The target is a STAS/SEC14 domain-containing protein from Flammeovirgaceae.

Target sequence: MFDFYKSANISIQFYEENSLLRANWFPESEEMTEEVLKKELLYWANGIKQFLPTRLLVDSRQFIFTISPSMQIWMAENIYPFYTKNEVKKQAFLVSHDFIARISIMQGVQEVGSIITESQYFVLEKEAFSWLLKEVNHTS

Starting minibinder sequence: SVKEELKQALADFASEAMRLQQKYPGLNFPLAASIMYAEALFKKVDRLSLEEIEEGKKEFKELQELVKRLVEEEEARQ

This is the structural model for those sequences.
Amino acid sequence: MFDFYKSANISIQFYEENSLLRANWFPESEEMTEEVLKKELLYWANGIKQFLPTRLLVDSRQFIFTISPSMQIWMAENIYPFYTKNEVKKQAFLVSHDFIARISIMQGVQEVGSIITESQYFVLEKEAFSWLLKEVNHTS
Amino acid sequence: SVKEELKQALADFASEAMRLQQKYPGLNFPLAASIMYAEALFKKVDRLSLEEIEEGKKEFKELQELVKRLVEEEEARQ
């Protein structure tokens, strides 16, 4: 495990054995400005570029900053190209129990080829790691 | 209550966004950001004033319209 970056708002670690880049949002992130958020996201994108991880884990359980629609447009222009360019395969999110309990579990999840990123949502870190470490199904 | 209604609307939106995320691989990342928005607002609703809830609803509606536009554009590309 390599500690790539840490601020008052986020920490980012690379797990070489698992090809996994992890972000942990801290509760202090509630008080960020959008300018600070942009800087944190650029460090995340640089971690993807530097380590070429195939797996991402984002712990958003303590993240309560509402990313505005205009900020989401900025992310589409400045952050998301790093994901597609660098062949990220799987992304897991840790989410709060109360939030996920209200969400209908999606049925009929389609298996898609290895050329796209698959995203999934978990309450328990253990379940997220178990899913992240499963091989992507290559057969049809 | 107004707070419970907003929480449920955010959860319903996130559920639909997760479904769309699987259906339209090209929208994986924008929809993930929309789901993060929904979770963030959901987690803070109980401590918001009624005025802050109305402001949050306006921004949430803008996000829903953004997602609708992204889906329409993605469908047109297919």

All structures here are computer models, and their effects on binding are predicted rather than measured.

## Mutant 1: Q21F+A33L

Binder Q21, in helix 1, hydrogen-bonds to target Y121, while A33, in helix 2, rests against target Q72. The mutant ranks about level with the starting design, which remains the current lead. F21 touches Y121 without a hydrogen bond, and L33 reaches target I67 and M75. The binder also shifts, breaking its E4 salt bridge to target R102, so gains and losses may cancel.

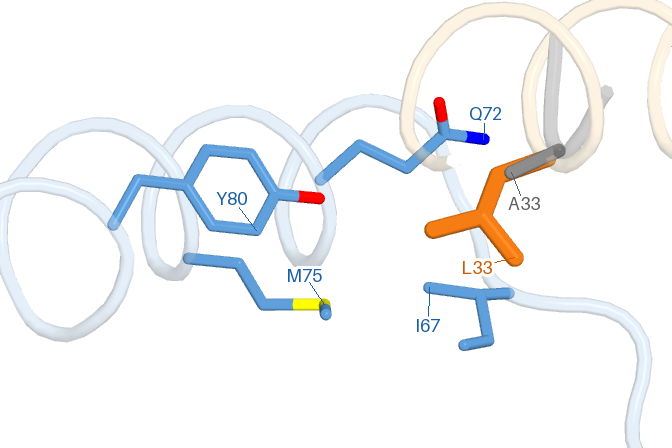
A33L near target I67, Q72, M75 and Y80, with the old binder overlaid on the new pose (old side chain gray, new orange, target blue). Each close-up shows one of several predicted models, with close polar atoms joined by dashes; a bond that most other predictions lack is treated as absent in the text.

## Mutant 2: Q22R+P30Q

Binder Q22 hydrogen-bonds to the backbone of target S119, and P30, early in helix 2, leans on target Y80. The calculation strongly favors this pair, which becomes the current lead. R22 forms a salt bridge with target E111 and a hydrogen bond with Q120, while Q30 grazes target Q72, A76 and Y80. Charge pairing may help, as may restoring the backbone NH that proline lacks, but the effects cannot be separated.

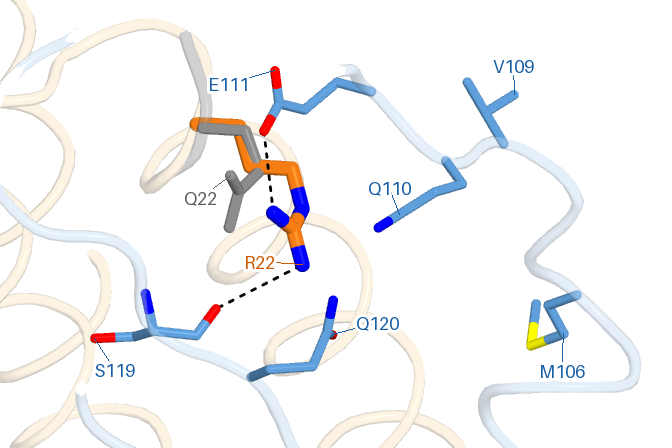
Q22R with target Q110, E111, S119 and Q120.

## Mutant 3: L70R

Binder L70, in helix 3, has no lasting target contact. The substitution is expected to enhance affinity and is carried forward. R70 brushes target Q72, I73 and A76. Its long, flexible side chain may suit the interface rim, though such faint contacts explain little.

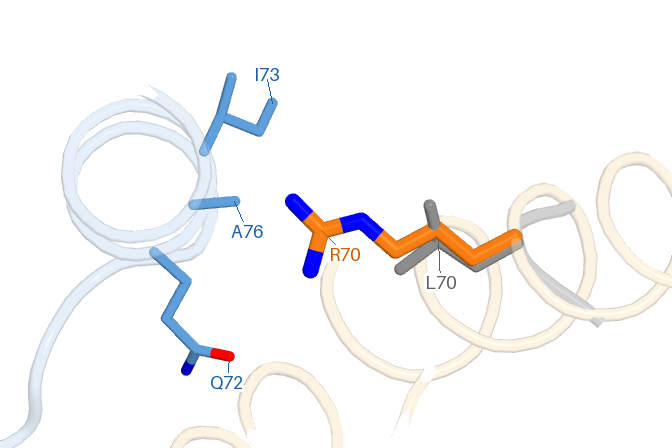
L70R beside target Q72, I73 and A76.

## Mutant 4: I35L+R70E

Binder I35, in helix 2, touches target F99 and Y121, and R70 skims the target helix bearing I73. This mutant ranks lower than the current lead. L35 keeps Y121 but loses F99, and E70 makes no stable contact. Isoleucine's branching may fit the aromatic rings better, but either mutation could be responsible.

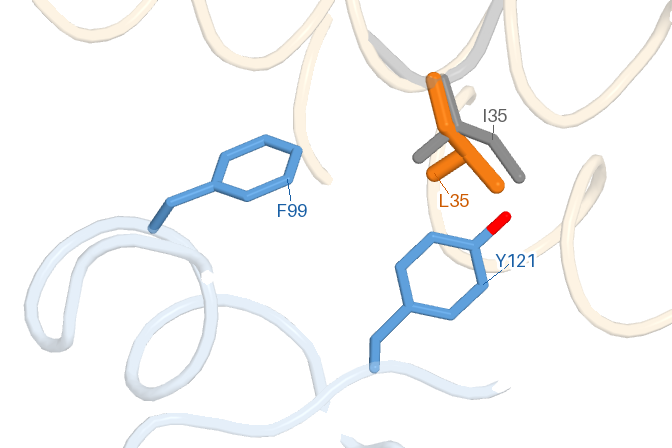
I35L with target F99 and Y121.

## Mutant 5: A38H+L63Y

Binder A38, in helix 2, sits against target F99, while L63, in helix 3, lightly touches target P69 and Q72. The calculation strongly disfavors the combination. H38 only grazes F99. Y63 settles against Q72, and binder A33 loses its own contact there. The larger side chains may crowd a close fit.

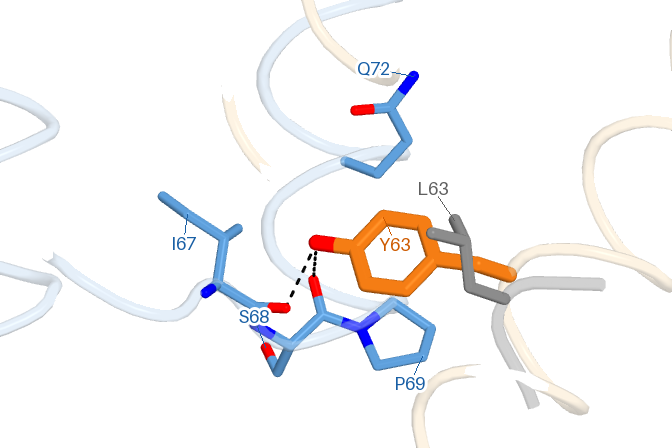
L63Y near target I67, S68, P69 and Q72.

## Mutant 6: R22I+Y37F

In the current lead's model, binder R22 just brushes target Q110, so its earlier salt bridge looks uncertain. Y37, in helix 2, lies against target T66 and I67. Together, the mutations are expected to reduce affinity. I22 rests on Q110, and F37 keeps T66 but loses I67. Both remove polar groups, which these sites may prefer.

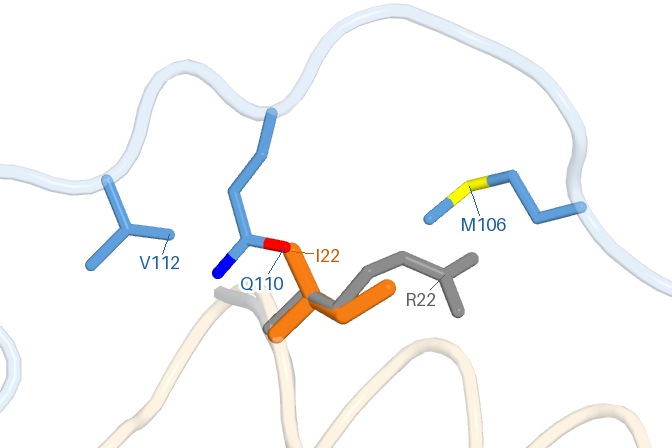
R22I with target M106, Q110 and V112.

## Mutant 7: A14N+R47Q

Binder A14, in helix 1, touches target F99, and R47, in helix 2, forms a salt bridge with target E30. The mutant ranks far lower. Neither new residue holds a contact, and the binder shifts, losing the link between its E4 and target R102. A polar amide beside a greasy ring and a missing charge pair are both plausible costs.

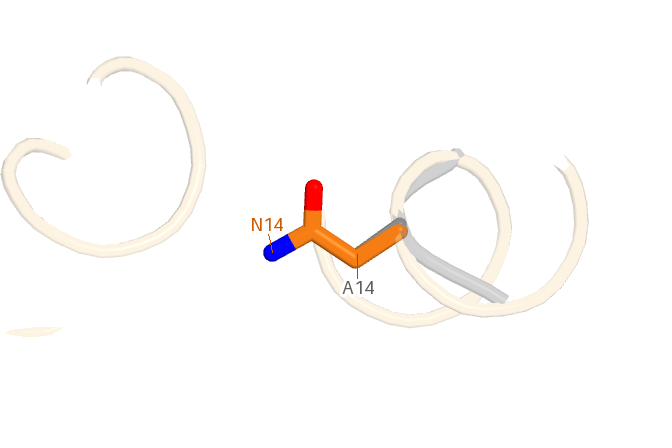
A14N with the old binder overlaid on the new pose and no target residue near enough to draw.

## Mutant 8: A11Y

Binder A11, in helix 1, nestles against target R102. Tyrosine here is expected to reduce affinity sharply. Y11 touches target R102 and I103 and hydrogen-bonds to their backbone, while binder K7 loses contact with R102. Added contacts need not help: the ring may be too bulky for helices this close together.

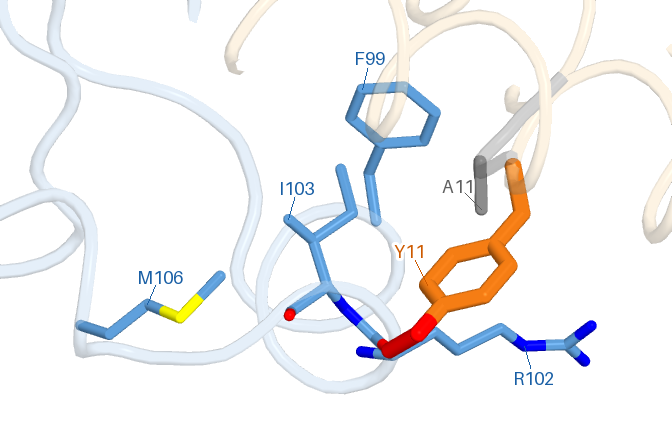
A11Y among target F99, R102, I103 and M106.

## Mutant 9: R70T

Binder R70 makes glancing contacts with target Q72, I73 and A76. The calculation disfavors threonine, which has no persistent contact. Arginine now outranks both leucine and threonine in single changes, perhaps through its reach or charge.

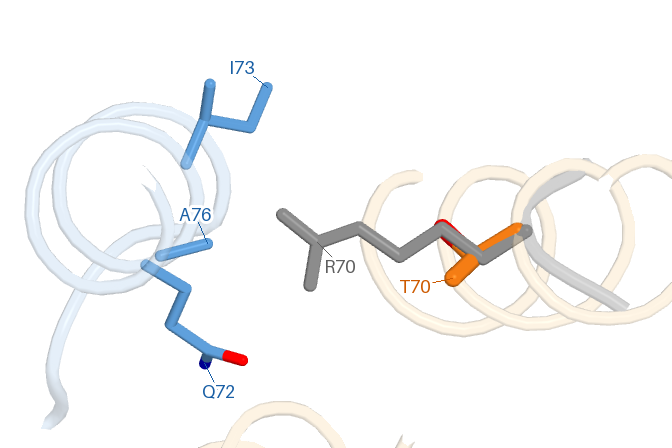
R70T near target Q72, I73 and A76.

## Mutant 10: E39R+L41Q

In helix 2, binder E39 hydrogen-bonds to target S60 and the S96 backbone and touches V95 and F99. Binder L41 leans on target T66. This pair ranks far below the current lead. The model cannot place the binder reliably, so new contacts are unknown. Reversing the charge of such a well-connected glutamate is a plausible cause, though L41Q may contribute.

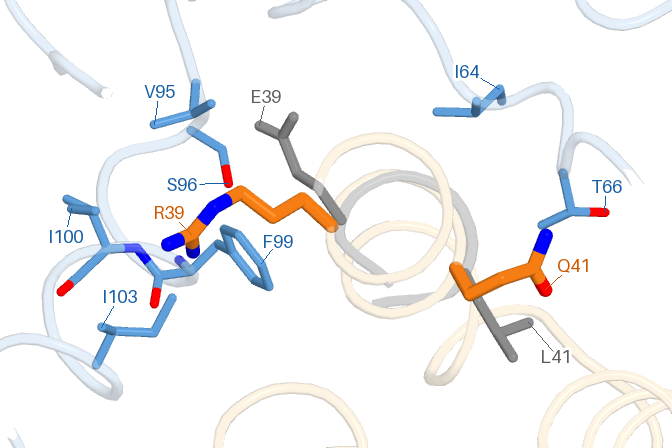
E39R+L41Q overlaid on the earlier pose, near target I64, T66, V95, S96 and F99.

## Mutant 11: F42L+K43E

Binder F42, in helix 2, lies against target D98, F99 and R102. Its neighbor K43 hydrogen-bonds to the backbone of target S60, R61 and F63. A large drop in affinity is predicted. The binder shifts, L42 meets target M106 instead, and E43 has no lasting partner. Glutamate cannot donate hydrogen bonds to backbone carbonyls as lysine does, and losing the aromatic ring may add to the cost.

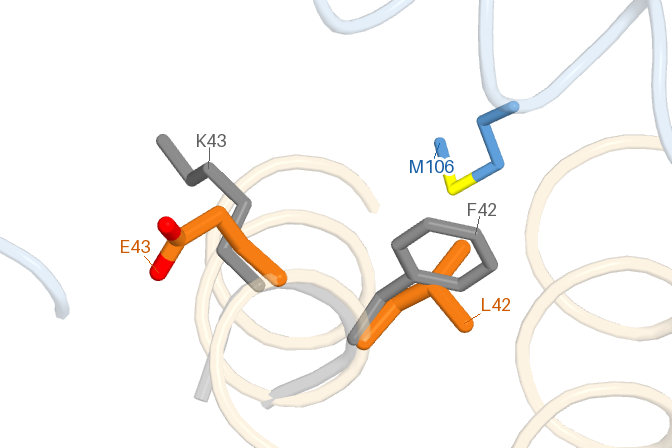
F42L+K43E with target M106 and the old binder overlaid on the new pose.

## Mutant 12: F29N+G56S

Binder F29, early in helix 2, touches target Y80, Y83 and T117, and its backbone hydrogen-bonds to Y80. Binder G56, in helix 3, has no stable contact. The mutant ranks higher and becomes the current lead. N29 keeps the tyrosine contacts and hydrogen bond but loses T117, while binder N28 gains contacts with target E118 and the S119 backbone. The smaller residue may let its neighbor settle closer. S56 still has no regular partner, but could steady its helix.

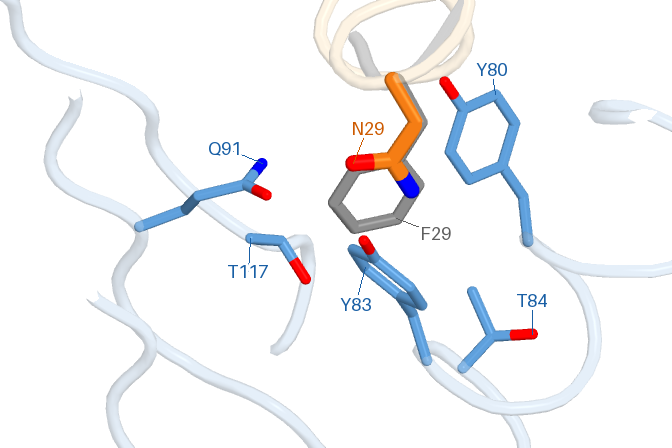
F29N with target Y80, Y83, T84, Q91 and T117.

## Mutant 13: G26V

Binder G26, in the loop after helix 1, makes no sustained contact. Predicted affinity is essentially unchanged, and the current lead stays. V26 only skims target I116, probably too lightly to matter.

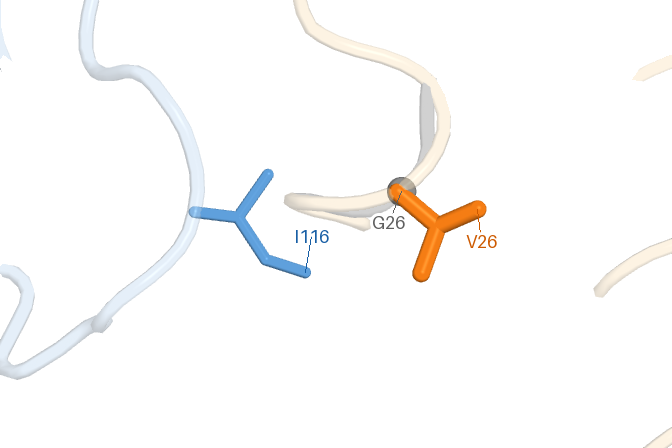
G26V beside target I116.

## Mutant 14: E59Q

Binder E59, in helix 3, rests against target S68 and P69. The calculation has no clear preference, so glutamate is retained. Q59 makes the same contacts, suggesting that charge matters little here.

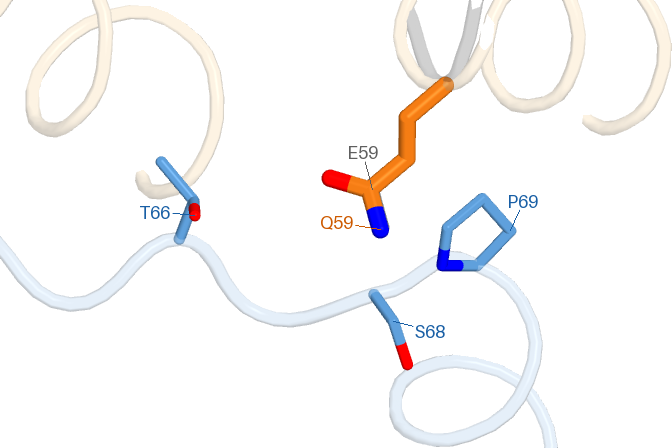
E59Q with target T66, S68 and P69.

## Mutant 15: A14F

In the current lead, binder A14 touches target F99 and I103. Phenylalanine ranks lower. F14 additionally reaches target I100 and Y121, but binder I35 loses target F99 and L41 loses T66. Even a hydrophobic patch has limited room, and the ring probably displaces neighboring contacts.

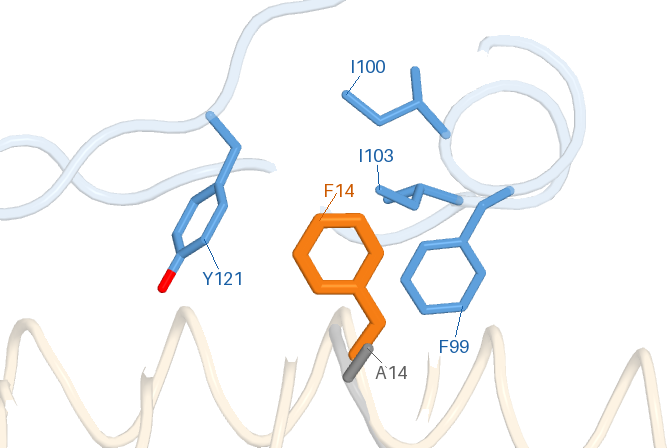
A14F among target F99, I100, I103 and Y121.

## Mutant 16: M18L+Y37S

Binder M18, in helix 1, lies against target I103 and Y121, while Y37 covers target T66 and I67. The pair is strongly disfavored by the calculation. L18 trades I103 for target Q107. S37 hydrogen-bonds to the I67 backbone but loses T66, and binder E39 loses its bond to target S60. The new hydrogen bond seems insufficient to offset poorer packing.

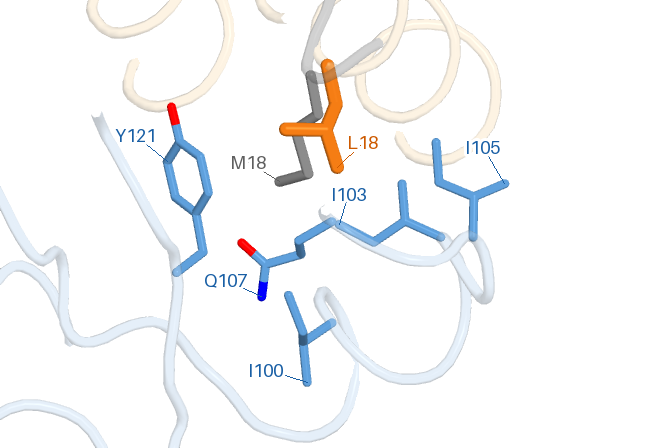
M18L with target I100, I103, I105, Q107 and Y121.

## Mutant 17: E39F+L66W

Binder E39 hydrogen-bonds to target S60 and S96, and L66, in helix 3, touches target P69 and I73. These mutations are expected to reduce affinity greatly. F39 contacts much the same site without the hydrogen bonds, and W66 loses P69. Both E39 replacements tried lack glutamate's hydrogen-bond acceptors, a possible shared cause, though neither is tested alone.

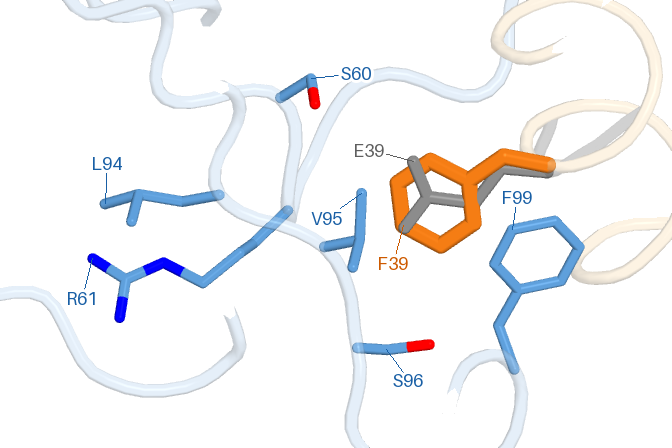
E39F among target S60, R61, V95, S96 and F99.

## The final design

The best design is mutant 12, carrying Q22R+F29N+P30Q+G56S+L70R. It ranks far above the start, and its interface is predicted with confidence.

Final sequence: SVKEELKQALADFASEAMRLQRKYPGLNNQLAASIMYAEALFKKVDRLSLEEIEESKKEFKELQELVKRRVEEEEARQ

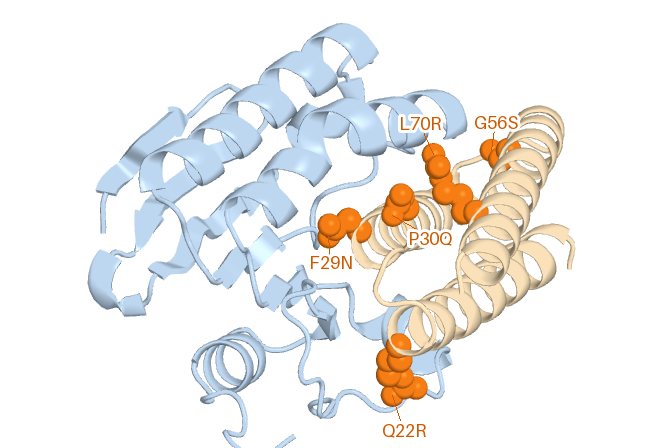
The final complex, with the target pale blue, the binder pale orange and the changed side chains as orange spheres.

The predictions favor an interface carried by binder helix 2, flanked by helices 1 and 3. Around target F99, R102, I103 and Y121, they favor small side chains at binder positions 11 and 14, and probably 38, with hydrophobic M18, I35 and F42 alongside. Binder Y37 covers target T66 and I67, and L66 meets target P69 and I73.

The polar contacts that appear worth preserving are binder E39 with target S60 and S96, K43 with the target's S60–F63 backbone, and R47 with target E30. Binder R22, N29 and Q30 are favored at the margins. Evidence for all of these comes from paired mutations. Arginine at binder position 70 is favored on its own, despite having no firm contact in the final model, while positions 26 and 59 tolerate the changes tried.

Above all, the predictions argue against bulky rings where alanine already fits, and against removing or reversing the charges along helix 2.